# Tuning a nanobody against a DUF4262 protein

The target is a DUF4262 domain-containing protein, or possibly one domain of it: MLQILDVWGEGRIVQRMNGEDLITGFNDAYNLNKAGQLISNGPFAGGHIPNLIVVWEYDAPDFPLDDHAVPHVTLMGAPITRHVAEEMCRVVARHGKIYLYDPNETDRRMFEAVAIDQGMQLLGRFHPAELDPPFNEITLLAAYVYRAPTSPLPRPKTEH

The starting binder is a 125-residue nanobody: QVQLQESGGGLVQAGGSLRLSCAASGRTDRLFSMGWFRQAPGKEREFVATIILKTGRTYYTDSVKGRFTISRDNAKNTVYLQMNSLKPDDTAVYYCAAIGLISSISDPTIGYYYWGQGTQVTVSS

The site centers on a target loop running from Trp56 through Asp62, Phe63, Pro64 and Leu65, with Tyr30 and Ile53 on nearby strands. The nanobody's CDR1 and CDR2 meet the region around Asp62, its framework touches Trp56, and CDR3 lies along mostly hydrophobic side chains. Numbering is sequential along each chain, with no antibody scheme.

Every structure and outcome here is a computational prediction, untested at the bench. Each candidate is compared with the template, the best design up to that point. Substitutions are always in the binder.

1. Arg57→Leu with Ile102→Gln would impair predicted recognition of the target. True? True, and severely. In CDR2, Arg57 forms a salt bridge with the target's Asp62 and a hydrogen bond to its His83, and leucine can do neither. In CDR3, glutamine brings a polar group where Ile102 rests on the target's Ile53 and Leu65. The candidate has no reliable pose, and either change could be responsible.

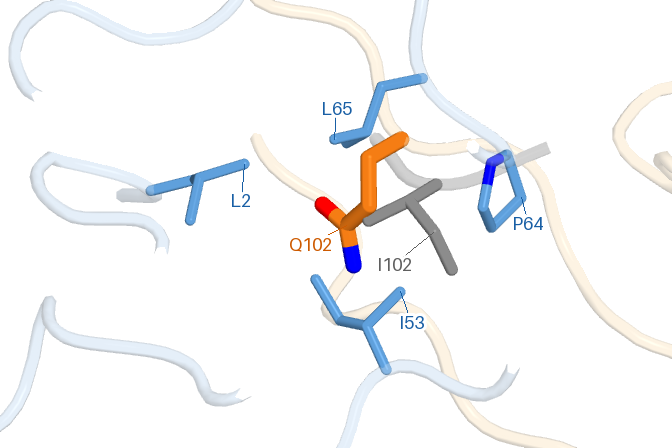
Ile102→Gln near the target's Leu2, Ile53, Pro64 and Leu65, with the old side chain gray, the new one orange and target residues blue. Each close-up shows one of several predicted models, with close polar atoms joined by dashes; the text counts only contacts that most of the models share.

2. Can you tell whether Ile99→Val improves or worsens predicted binding? It worsens it. Ile99, in CDR3, touches the target's Val54, Trp56 and Pro64. Valine is one carbon shorter and may not span all three, though the new pose is too uncertain to confirm this.

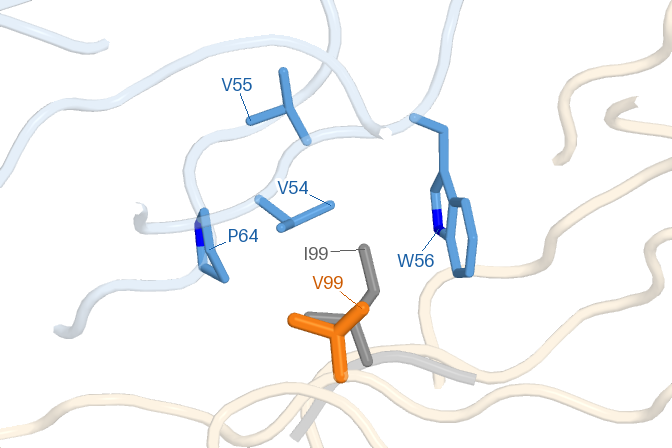
Ile99→Val beside the target's Val54, Val55, Trp56 and Pro64.

3. Would a candidate with Phe32→Trp and Ile99→Pro be expected to bind better or worse than the template? Much worse. Phe32, in CDR1, lies against the target's Asp62, Phe63 and Pro64. Tryptophan may crowd that spot, while proline shortens the reach of position 99 and constrains its backbone. No dependable pose emerges.

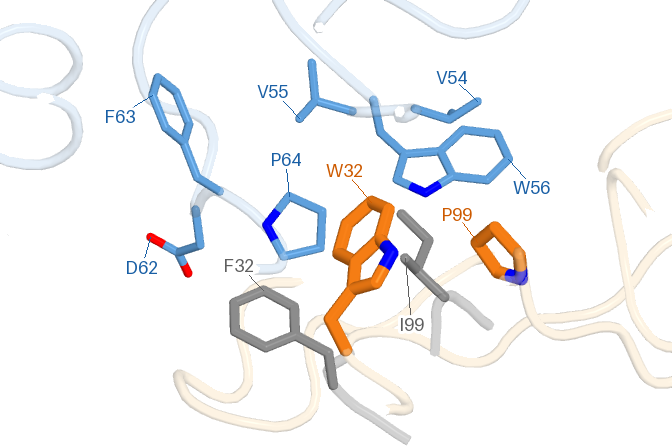
Phe32→Trp and Ile99→Pro with target residues Val54 to Trp56 and Asp62 to Pro64.

4. Could Phe32→Leu cost the binder some of its modelled grip? Yes, a great deal, and its placement becomes uncertain. Leucine is still hydrophobic, so this lone substitution suggests that the target's Asp62–Pro64 stretch favors the size and flat face of the phenyl ring.

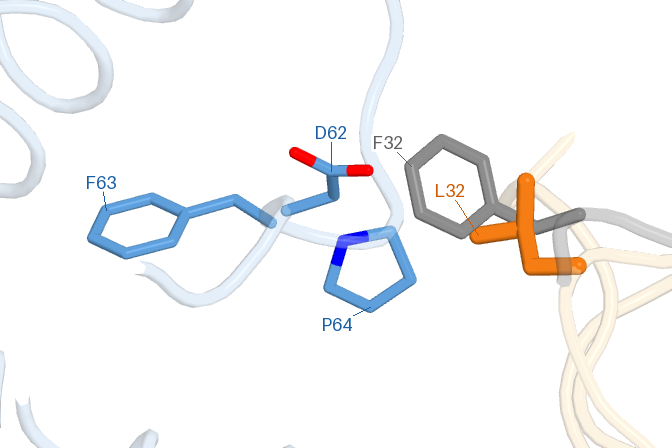
Phe32→Leu next to the target's Asp62, Phe63 and Pro64.

5. Briefly, what do Leu101→Tyr and Tyr113→Leu do to predicted binding? They impair it. In the template's CDR3, Leu101 touches the target's Pro64 and Leu65, and Tyr113 its Val54. One site gains a ring and the other loses one, but without a trustworthy pose neither effect can be traced.

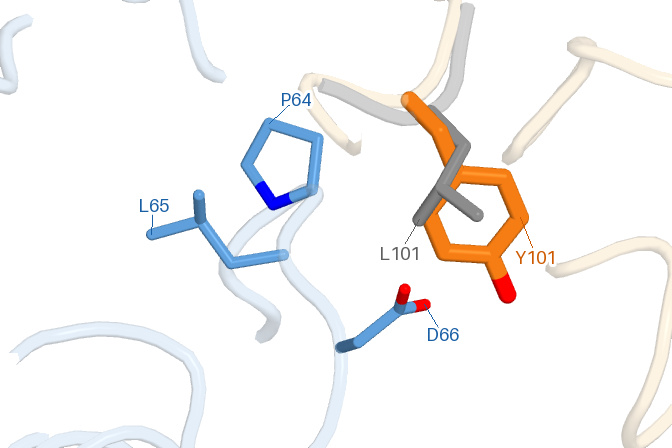
Leu101→Tyr by the target's Pro64, Leu65 and Asp66.

6. Phe32→Met with Arg57→Phe would weaken computed recognition. Is that so? It is, by a wide margin. The pair removes both the ring at 32 and the charge at 57, two features that face the target's Asp62. Either loss could explain why the model cannot place this candidate with confidence.

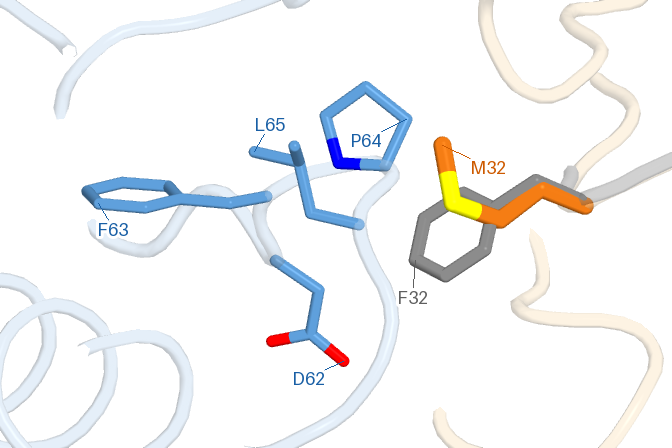
Phe32→Met, laid onto the earlier design's pose, with target residues Asp62 to Leu65.

7. Do Ile102→Leu and Tyr113→Ala improve or worsen predicted binding? They worsen it, leaving the pose in doubt. Leucine keeps hydrophobic bulk for the target's Ile53 and Leu65, whereas alanine removes the ring that reaches its Val54. Alanine is the likelier cause, though the two are not separated here.

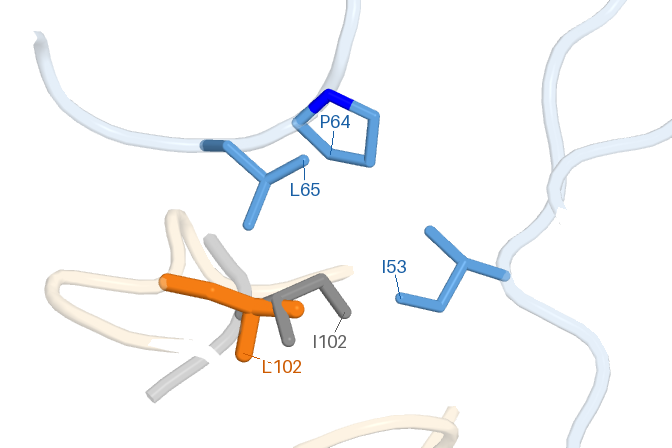
Ile102→Leu alongside the target's Ile53, Pro64 and Leu65.

8. Would Phe32→Ile with Ser104→Lys be predicted to bind better or worse? Far worse, with no convincing pose. Ser104, in CDR3, only grazes the target's Ala69, so it has little contact to lose. Giving up the phenyl ring at 32 may be enough, as in candidate 4, although lysine could contribute.

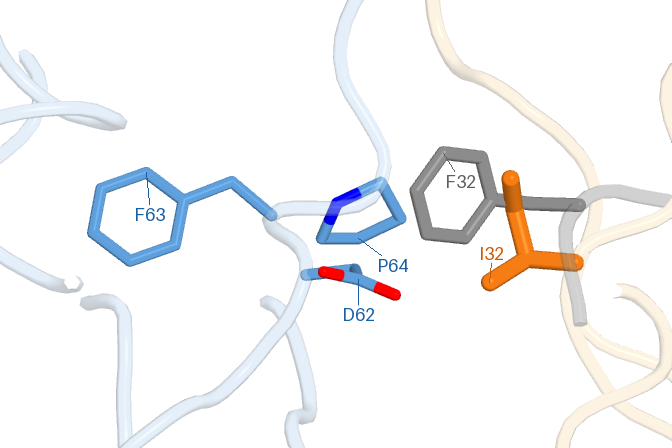
Phe32→Ile facing the target's Asp62, Phe63 and Pro64.

9. Could Ile52→Thr and Ile102→Leu loosen the predicted grip? No, it tightens greatly. In CDR2, Ile52 merely presses against the target's Asp62, while threonine hydrogen-bonds to it, a more natural match for a carboxylate. Leu102 keeps the contacts with the target's Ile53 and Leu65 and the backbone hydrogen bond to Pro64, and also reaches its Tyr30. The pair shares the credit, and both substitutions enter the template.

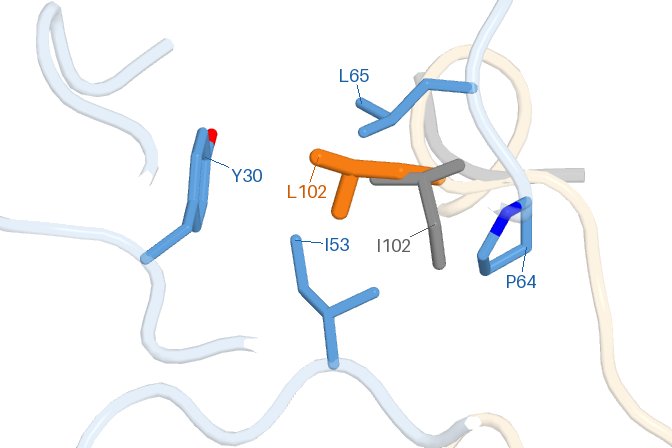
Ile102→Leu among the target's Tyr30, Ile53, Pro64 and Leu65.

10. In short, how does Tyr113→Phe affect modelled binding? It improves it. The ring still meets the target's Val54 and Trp56 and now touches its Ala35. Dropping the hydroxyl probably suits these largely nonpolar neighbors. Elsewhere the binder's Ile105 gains contact with the target's Tyr30, while Leu101 leaves the target's Pro64. Phe113 is carried forward.

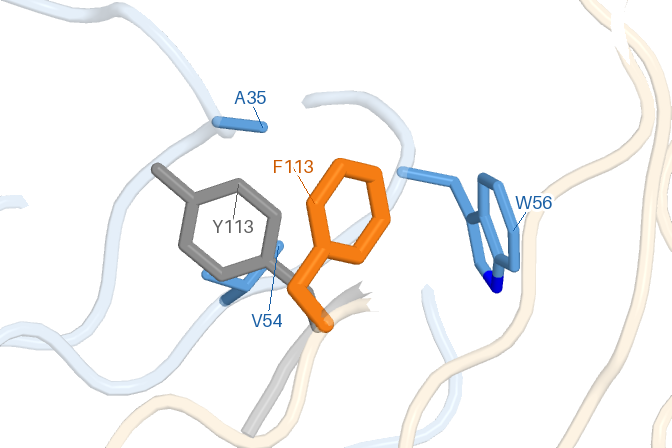
Tyr113→Phe with the target's Ala35, Val54 and Trp56.

11. Ser33→Phe with Tyr59→Phe would impair predicted recognition. True or false? True, heavily so. Ser33, in CDR1, loses its hydrogen bond to the target's Trp56, and the binder's Tyr59, in CDR2, loses one to the target's Asp59. Phe33 touches the target's Trp56, Asp62 and Pro64, and Phe59 its Trp56 and Glu57, but this packing apparently cannot make up for two missing hydroxyls.

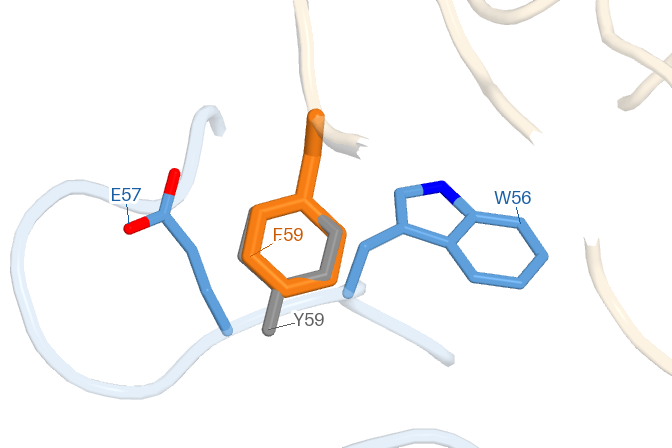
Tyr59→Phe near the target's Trp56 and Glu57, with the old binder laid onto the new pose.

12. Can you say whether Thr52→Val helps or hurts computed binding? It hurts badly. Valine has nearly the shape of threonine, with a methyl in place of the hydroxyl. It still touches the target's Asp62 but cannot hydrogen-bond to it. Like the original isoleucine, it offers a carboxylate only hydrocarbon, which strongly suggests that the hydroxyl is what matters.

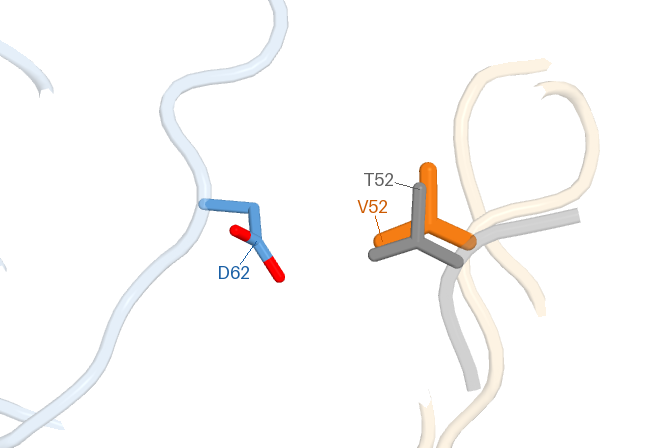
Thr52→Val opposite the target's Asp62.

13. Would the Leu101→Met candidate be expected to bind better or worse than the template? Worse. Leucine lies on the target's Leu65 and Asp66, while methionine keeps Leu65 and trades Asp66 for Pro64. That exchange does not clearly explain the decline, though a more flexible side chain may cost more to hold still.

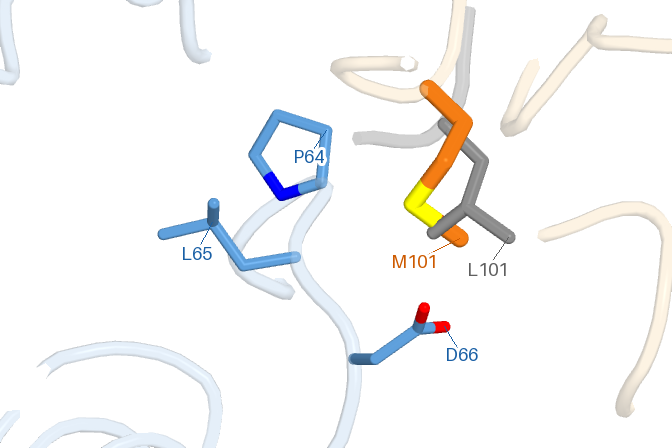
Leu101→Met beside the target's Pro64, Leu65 and Asp66.

14. Could Gly100→Pro and Ile105→Leu cost some of the predicted grip? No, it strengthens. In CDR3, Ile105 touches the target's Tyr30 and Val70. Leucine gives up a backbone hydrogen bond to that tyrosine but keeps both packing contacts and extends to the target's Gln3, Ile4 and Leu5. Proline, like glycine, only brushes the target's Pro64, so any benefit may come from stiffening the loop. The binder's Thr55 also gains a hydrogen bond to the target's Asp62. Both substitutions join the template, their separate effects unknown.

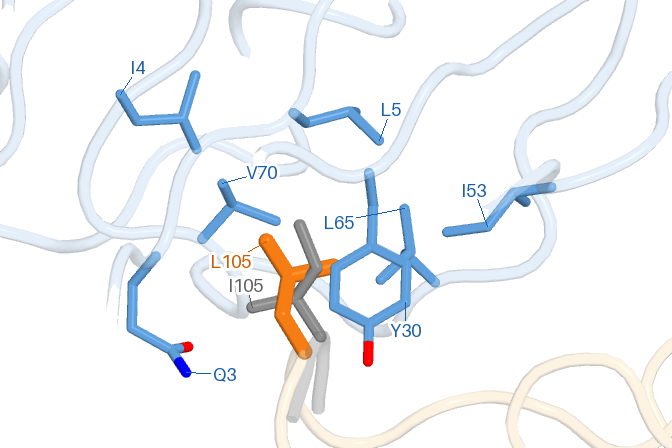
Ile105→Leu with the target's Gln3, Ile4, Leu5, Tyr30, Ile53, Leu65 and Val70.

15. Briefly, what becomes of predicted binding with Thr50→Asp and Phe113→Ile? It drops sharply. Both original residues touch the target's Trp56. Asp50, in CDR2, still does, but brings a negative charge to an already acidic loop, and Ile113 makes no lasting contact with the target. The binder's Phe37 also leaves that tryptophan, and Thr52 loses the target's Asp62. Either substitution could be behind this.

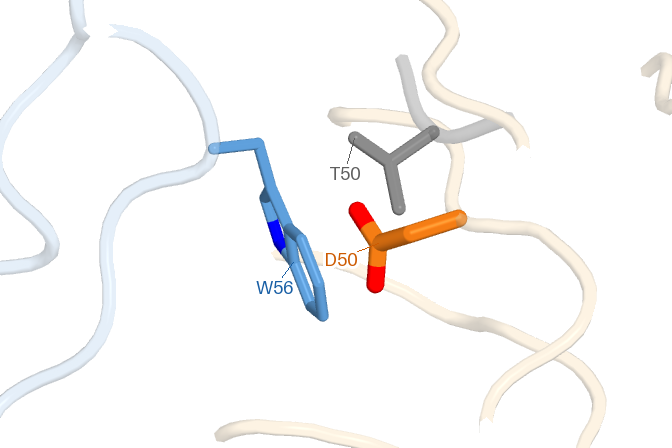
Thr50→Asp against the target's Trp56.

16. Ser104→Leu with Leu105→Ser would impair modelled recognition. Is that true? Yes, greatly, and the pose shifts. Ser105 holds none of the contacts that leucine makes with the target's Gln3, Ile4, Leu5, Tyr30 and Val70, while Leu104 only skims its Met1, Leu2 and Ala69. Moving the leucine one position along seems to leave the hydrophobic patch unfilled.

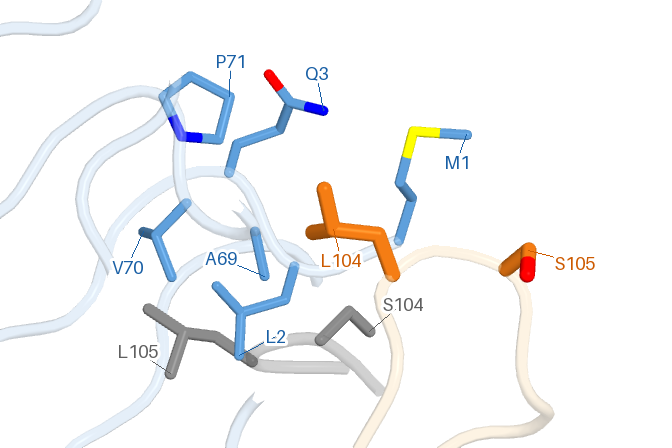
Leu105→Ser and Ser104→Leu near the target's Met1, Leu2, Gln3, Ala69, Val70 and Pro71, with the old binder laid onto the new pose.

17. Does Ser103→Trp improve or worsen predicted binding? It worsens it considerably. Either side chain at this CDR3 position makes only glancing contact with the target's Asp66 and Ala69, so local contacts do not explain the result. The bulk may act indirectly, since the binder's Thr55 loses its hydrogen bond to the target's Asp62 and Tyr59 leaves the target's Trp56.

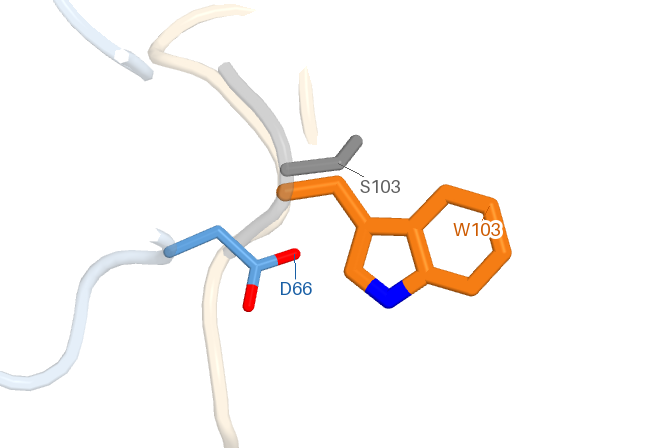
Ser103→Trp near the target's Asp66.

18. Would a candidate with Thr55→Arg and Tyr59→Arg be predicted to bind better or worse? Much worse. Arg59 forms a salt bridge with the target's Glu57 but gives up the tyrosine's packing on Trp56 and Pro61 and its hydrogen bonds around Ala60 and Asp62. Arg55 finds no stable partner, and neither it nor Thr52 now hydrogen-bonds to the target's Asp62. Added positive charge seems a poor replacement for well-placed hydroxyls.

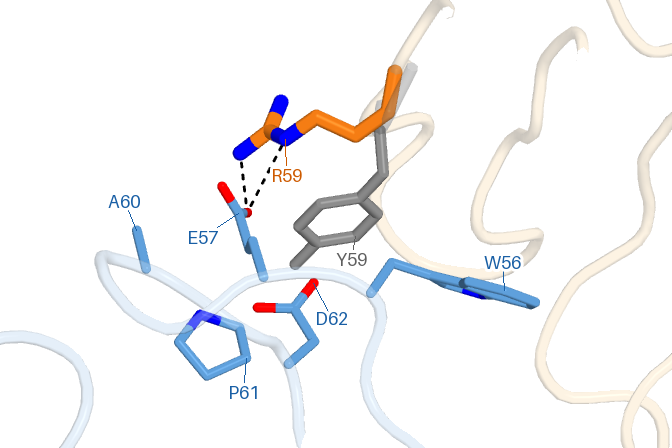
Tyr59→Arg with the target's Trp56, Glu57, Ala60, Pro61 and Asp62.

The best design overall is candidate 14, which carries Ile52→Thr, Gly100→Pro, Ile102→Leu, Ile105→Leu and Tyr113→Phe. It is predicted to bind far better than the starting nanobody, with a confidently modelled interface.

Its sequence is: QVQLQESGGGLVQAGGSLRLSCAASGRTDRLFSMGWFRQAPGKEREFVATITLKTGRTYYTDSVKGRFTISRDNAKNTVYLQMNSLKPDDTAVYYCAAIPLLSSLSDPTIGYFYWGQGTQVTVSS

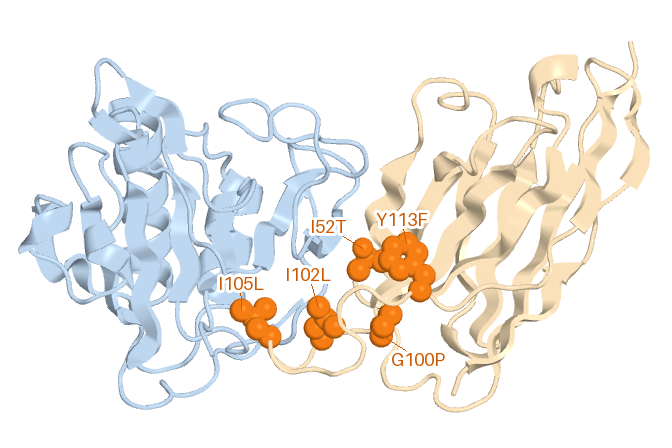
The whole final complex, with the target pale blue, the binder pale orange and the side chains that differ from the start as orange spheres.

What does this target want from a binder? Around its Asp62, the predictions favor hydrogen-bond donors from CDR2: Thr52, Thr55 and Tyr59, with Arg57 supplying a salt bridge. The evidence is cleanest for the hydroxyl at 52, since the others are changed only in pairs. Next to them, the binder's Phe32 covers the target's Asp62–Pro64 stretch, and every replacement tried there belongs to a much poorer candidate.

Around the target's Trp56, the predictions favor uncharged, mostly hydrophobic packing from Phe37, Phe47, Thr50, Ile99 and Phe113, with isoleucine preferred to valine at 99 and phenylalanine to tyrosine at 113. In CDR3 they favor leucines at 101 and 102 against the target's Leu65, and another at 105 for the patch around its Leu5, Tyr30 and Val70, with proline at 100 as a companion.

The predictions argue against a purely nonpolar residue at 52, losing the ring at 32, methionine at 101 and a bulky tryptophan at 103. Less certainly, because they come in pairs, they also disfavor losing the ring at 113, aspartate at 50, serine at 105 and arginines in place of the hydroxyl-bearing residues at 55 and 59.